User: The target is a bacterial IucA/IucC family C-terminal-domain containing protein, with this sequence: MRGLPDTAASVKQLFGEVCLTFFEIMLRLFRIGLMPEIHGQNCVLIWKNGKIEHILLRDHDSVRLHLPWLTEQGIADPDYQIRPGYSNSLYNETPKKLLFYLQTLGIQVNLYAIIDTLSDTYGIEEPSLWSVLRVQLENAIQSVPFKPDVRREIEQIIFEKPDWPLKLLIKPLLEQSGVPGSMPSGQSRIQNPFLYVDETTIIS

The starting design is a 76-residue minibinder: ELVLPIRLTYGGSTLTLTIDDDGEPKVDVEFDENSKSFPLLFFLLFFFLEDNGIDPNSETFKEIFEELIEIYEKRR

Backbone model:
Amino acid sequence: MRGLPDTAASVKQLFGEVCLTFFEIMLRLFRIGLMPEIHGQNCVLIWKNGKIEHILLRDHDSVRLHLPWLTEQGIADPDYQIRPGYSNSLYNETPKKLLFYLQTLGIQVNLYAIIDTLSDTYGIEEPSLWSVLRVQLENAIQSVPFKPDVRREIEQIIFEKPDWPLKLLIKPLLEQSGVPGSMPSGQSRIQNPFLYVDETTIIS
Amino acid sequence: ELVLPIRLTYGGSTLTLTIDDDGEPKVDVEFDENSKSFPLLFFLLFFFLEDNGIDPNSETFKEIFEELIEIYEKRR
């Protein structure tokens, strides 16, 4: 009994390493104006000596971008074709809009799915895994060579603003709940998970 | 539908998911010198399975995770 490795500690350490690696990759891409969706084998990154040397997209998938930052890096406009009648999520006019995809898809969808599974499988309290995630996000933000004003804006959006954008997983969530295929309206807001102290007084 | 074997490559490391003769999932990881590859291979496999309809709370998913944690603990 006491001779076994502390599995919960090993799981939390692995999750921290997953978070740090994920955030460093995503934030280094964000610094140059990119925010890919990483799921399965759709995107292959070549990482050597702490630098991204190559990005390989396997299918016709496109990468969300902020073109002014790509231009500053000397990277040419990929000239994506937006089909008539489809929304343009690929060309983002501001870095803030691009960062929303890290907050929604990266954290609220991808990393939270891992948190939920690790909590259920190993009995680890979710707040403990959220604390690990926060620490590694802070570490990743400091490790990426952002310009000072950009780093401050990232920190304000992620840690200081009272709410975050919310991305609903329409199809999988609705099917899990037993509600057939209806489409809720757009993106809504949630309370910032890193500022979660209920200051609301029960007076009303 | 999931097609096996699945191979995920990152940073010179390769993760292979197969089914053994008893129908049980098996995970094999070929590491490069940089052990930092494993966390992202873990991430990629997680979402590859979920994208292919494997329930994260299923027994199959848990068995794969247990193998991944063992590999991680041996290599840490």

How does it sit on the target?

Expert: The predictions cannot place it reliably, so its contacts are unknown. All structures and binding changes discussed here are a computational model's predictions, not experimental observations.

User: Taking that as the working design, what does L8P+Y10F+E67L+E73K do?

Expert: This mutant is expected to reduce affinity and is dropped. Neither it nor the start has a dependable placement, so contacts cannot explain why. Proline may disrupt the binder's first strand, where Y10F also removes a hydroxyl, but the two substitutions in the second helix change the charge and could matter too.

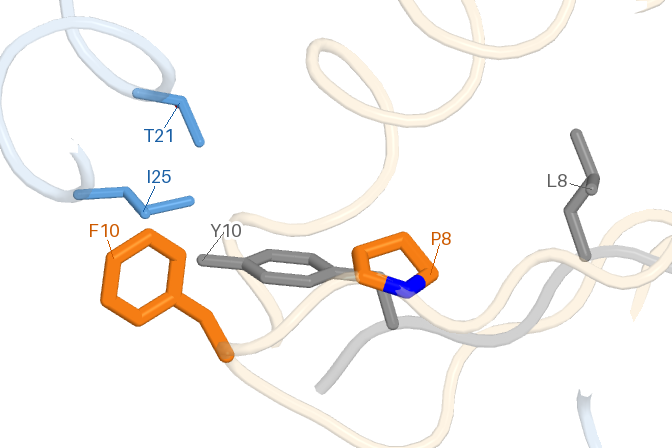
Y10F and L8P near target T21 and I25, with the old binder laid onto the new pose, old side chains gray, new ones orange and target residues blue. Here and below, any dashes link polar atoms that lie close in one sampled model; a bond that most other predictions lack is treated as absent in the text.

User: What about N57H?

Expert: It is expected to enhance affinity, and it joins the working design. The binder now takes a defined position, with H57, in a loop, lying against target D116 and D120 and hydrogen bonding to both. Histidine may reach this acidic pair more readily than the smaller asparagine.

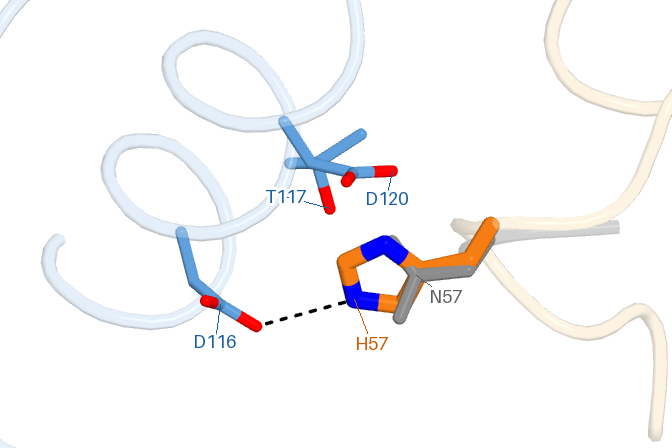
N57H with target D116, T117 and D120.

User: And F46Y+N52H+K62R+F65S?

Expert: Together they are expected to reduce affinity sharply, so none is kept. In the working design's first helix, F46 rests on target A113, I114 and T117, and N52 grazes target Q41. In the second, K62 forms a salt bridge with target D120 and leans on T121, while F65 brushes target Y122. The mutant cannot be placed reliably. Added polarity at positions 46 and 65 may be costly, but no single substitution can be blamed.

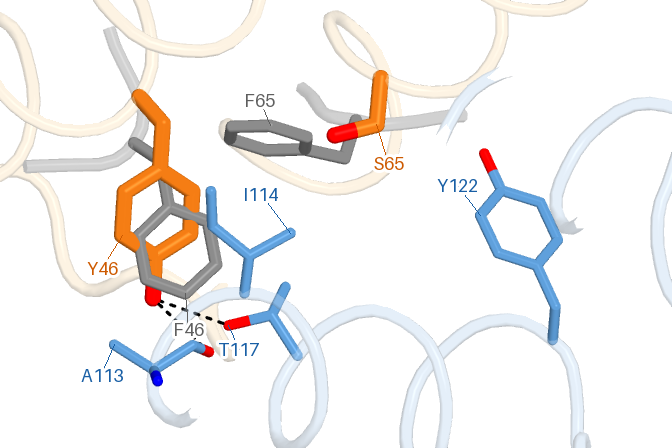
F46Y and F65S with target A113, I114, T117 and Y122.

User: What happens with F65L?

Expert: This substitution is expected to enhance affinity greatly and is carried forward. Where phenylalanine only skims target Y122, leucine settles against target T121. A smaller, aliphatic side chain probably lets the second helix fit this surface more comfortably.

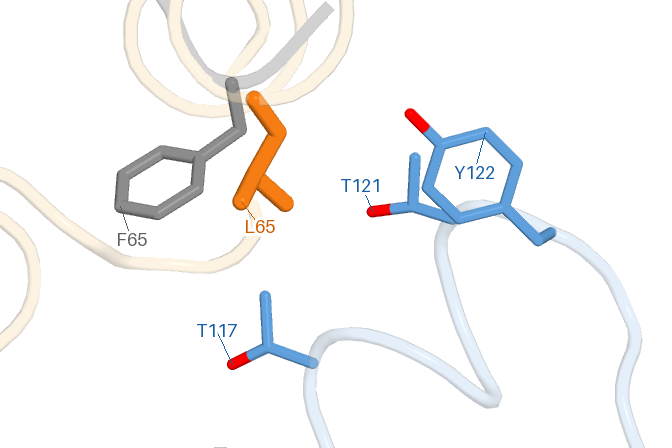
F65L with target T117, T121 and Y122.

User: How does P56K fare?

Expert: Predicted affinity is about the same, so P56 stays. This loop proline rests on target T117, whereas lysine contacts target A113 and forms a salt bridge with D116. The new charge pair may merely offset the loss of proline's contact and rigidity.

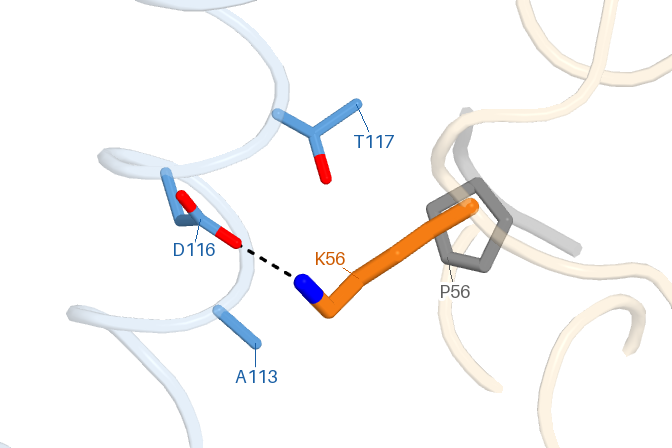
P56K with target A113, D116 and T117.

User: What does F46Q do?

Expert: It is expected to reduce affinity severely, and F46 is retained. With glutamine replacing the ring that covers target A113, I114 and T117, the binder loses its defined position. This lone substitution suggests that the largely nonpolar patch needs a hydrophobic anchor, which a polar amide cannot supply.

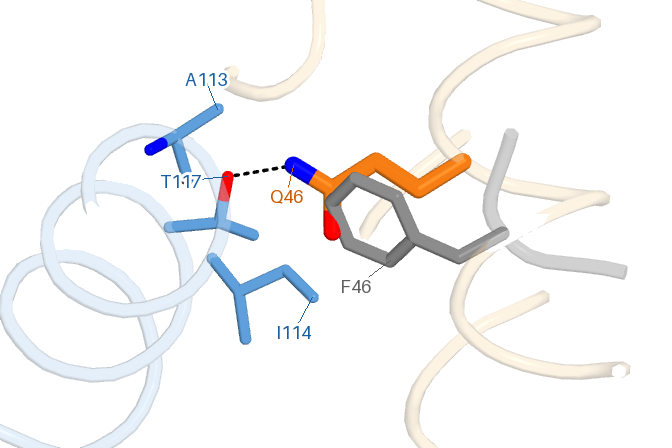
F46Q with target A113, I114 and T117.

User: And D51E?

Expert: Little change in affinity is expected, so the working design keeps D51. From the first helix, aspartate touches target Q41. The longer glutamate contacts target H39 as well, hydrogen bonding to it and to the backbone of G40 and Q41. Those extra bonds bring no evident gain, perhaps because they replace bonds to water.

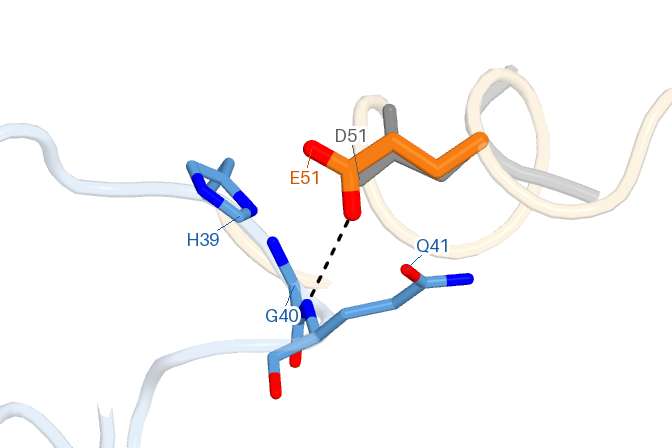
D51E with target H39, G40 and Q41.

User: What about P39M+H57E+F61Y+Y72K?

Expert: This mutant is expected to reduce affinity greatly and is discarded. It has no reliable placement, and all four original residues make contacts. Binder P39 lies on target E17 and V18, binder H57 bonds to the acidic pair, and binder F61 meets target T117. Binder Y72 lies along target Q13, L14 and E17, hydrogen bonding to Q13 and E17. Glutamate at 57 could be repelled by the aspartates, though its effect cannot be separated from the others.

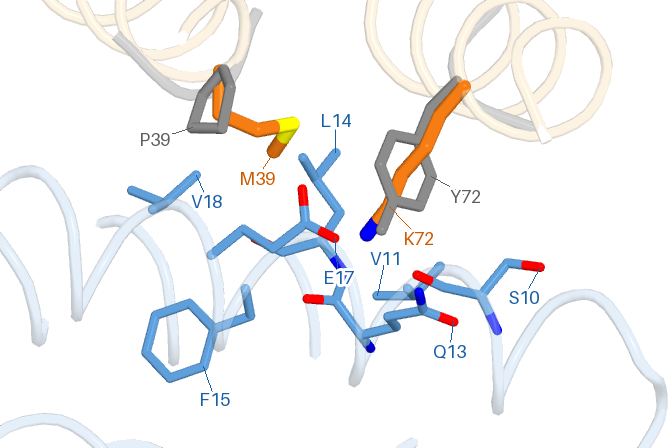
Y72K and P39M, with the mutant laid onto the earlier design's pose, beside target S10, V11, Q13, L14, F15, E17 and V18.

User: How does T18S+K36R+L40M+I54V fare?

Expert: The combination is expected to enhance affinity substantially, and all four enter the working design. In the first helix, L40 contacts target I25, while M40 contacts target T21 instead. The loop substitution K36R gives up a salt bridge with target E24. Binder positions 18, in the second strand, and 54, in a loop, have no lasting contact before or after. Flexible methionine may fit better, but these contacts do not clearly explain the gain or identify its source.

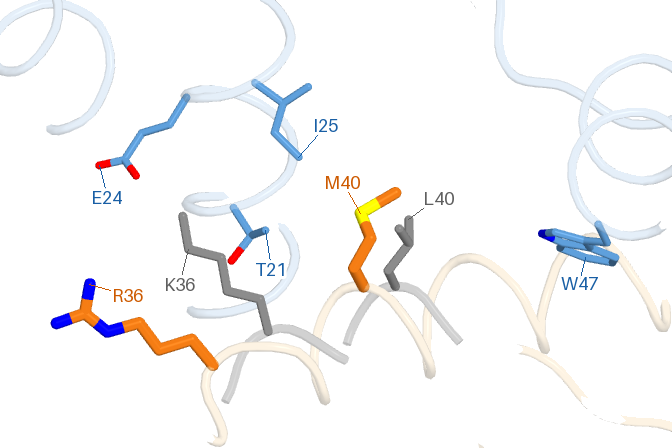
L40M and K36R with target T21, E24, I25 and W47.

User: What happens with H57Y?

Expert: Affinity is expected to hold roughly level, and H57 remains. Tyrosine keeps a hydrogen bond to target D116 and rests against D120 without bonding to it. Hydrogen bonds to both aspartates therefore seem unnecessary.

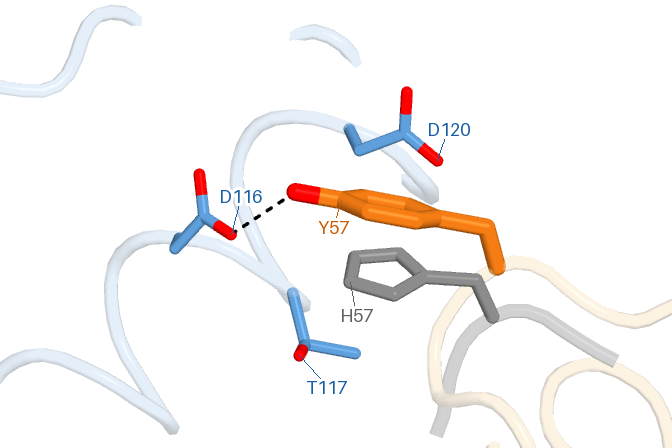
H57Y with target D116, T117 and D120.

User: And E50R?

Expert: Reversing this charge leaves predicted affinity essentially unchanged, so it is not adopted. Either side chain only grazes target A113 from the first helix, which probably explains the indifference.

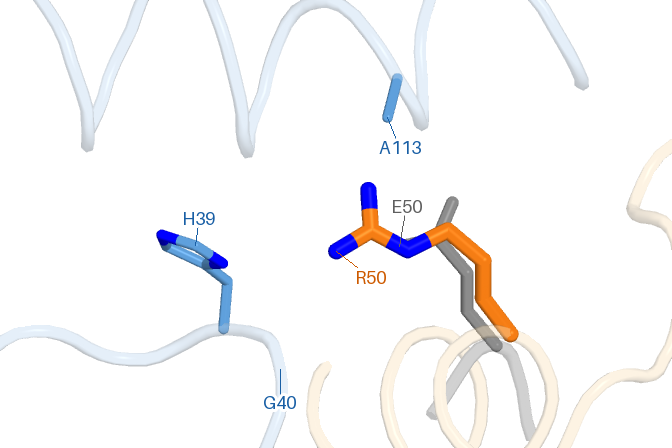
E50R with target H39, G40 and A113.

User: What does F48Q do?

Expert: No appreciable shift in affinity is expected, and F48 stays. The phenylalanine has no persistent target contact, and glutamine just brushes target G40 and Q41. Compare F46Q: the same exchange on the same helix appears costly where the ring lies against the target and harmless where it does not.

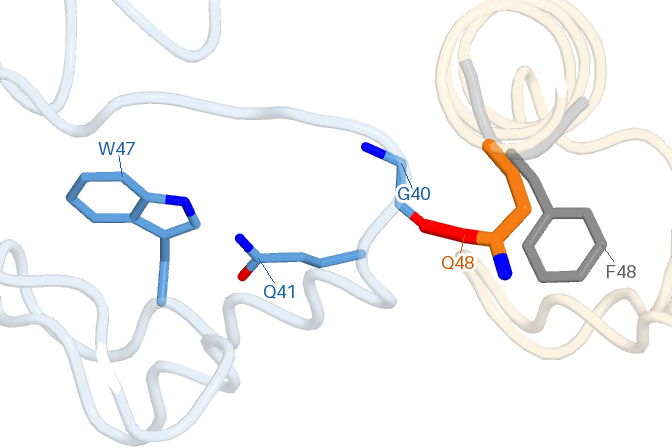
F48Q with target G40, Q41 and W47.

User: How about H57R?

Expert: This mutant is expected to bind about as well as the working design, which keeps histidine. Arginine forms salt bridges with target D116 and D120 in place of histidine's hydrogen bonds, and still lies against D120. With histidine, tyrosine and arginine comparable, reaching the pair with a hydrogen bond donor seems to matter more than carrying a positive charge.

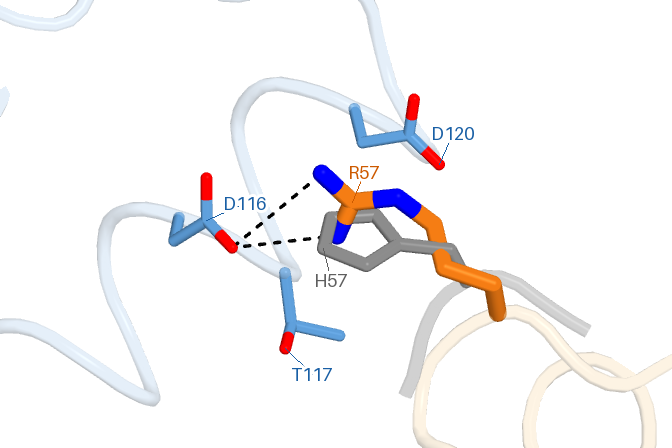
H57R with target D116, T117 and D120.

User: What happens with L65I?

Expert: Predicted affinity hardly moves, so L65 is kept. Isoleucine trades leucine's contact with target T121 for glancing ones with T117, L118 and Y122. Elsewhere, binder E66 gains contact with target Y122, and binder P56 loses target T117. Leucine's advantage over phenylalanine thus probably reflects size and shape more than the T121 contact itself.

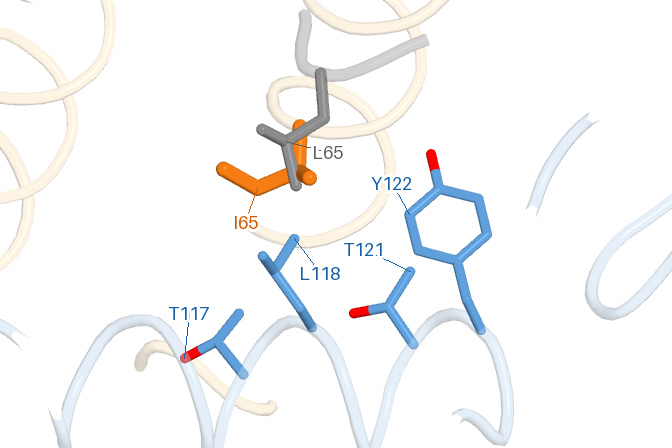
L65I with target T117, L118, T121 and Y122.

User: And F42L?

Expert: Leucine here is expected to reduce affinity, so F42 stays. From the first helix, the ring spans target L14 and V18, whereas leucine reaches only L14. Binder F48 gains contact with target G40, while binder L65 loses target T121. The smaller side chain probably covers the hydrophobic patch less well.

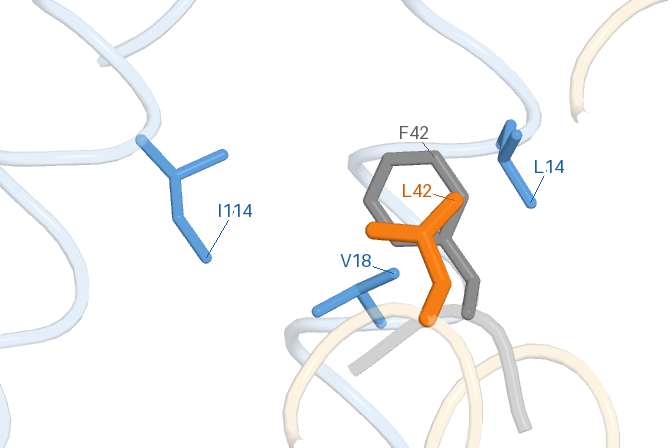
F42L with target L14, V18 and I114.

User: Which design comes out best overall?

Expert: The one carrying T18S+K36R+L40M+I54V+N57H+F65L. Together these are expected to enhance affinity greatly over the start, and the interface is predicted with confidence. Its sequence is: ELVLPIRLTYGGSTLTLSIDDDGEPKVDVEFDENSRSFPMLFFLLFFFLEDNGVDPHSETFKEILEELIEIYEKRR

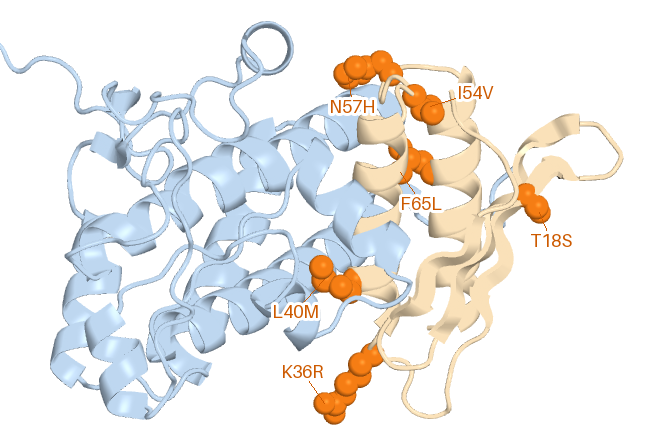
The whole final complex, with the target pale blue, the binder pale orange and side chains that differ from the start as orange spheres.

User: What does this target want from a binder?

Expert: The predictions favor large hydrophobic side chains on the binder's first helix: F42 over target L14 and V18, and F46 over target A113, I114 and T117. Binder F43 and F47 extend that surface around target N110 and I114, though no mutant tests them. Binder Y72 adds hydrogen bonds to target Q13 and E17, and binder M40 meets target T21, but neither is tested alone.

They also favor a donor at binder position 57 that reaches target D116 and D120, such as histidine, tyrosine or arginine, and an aliphatic leucine or isoleucine at 65. The substitutions tried at binder positions 48, 50, 51 and 56 make little difference, even when they add polar bonds. The choices to avoid are a polar side chain like glutamine at 46, a smaller one at 42, phenylalanine at 65, and asparagine or, less certainly, an acidic residue at 57.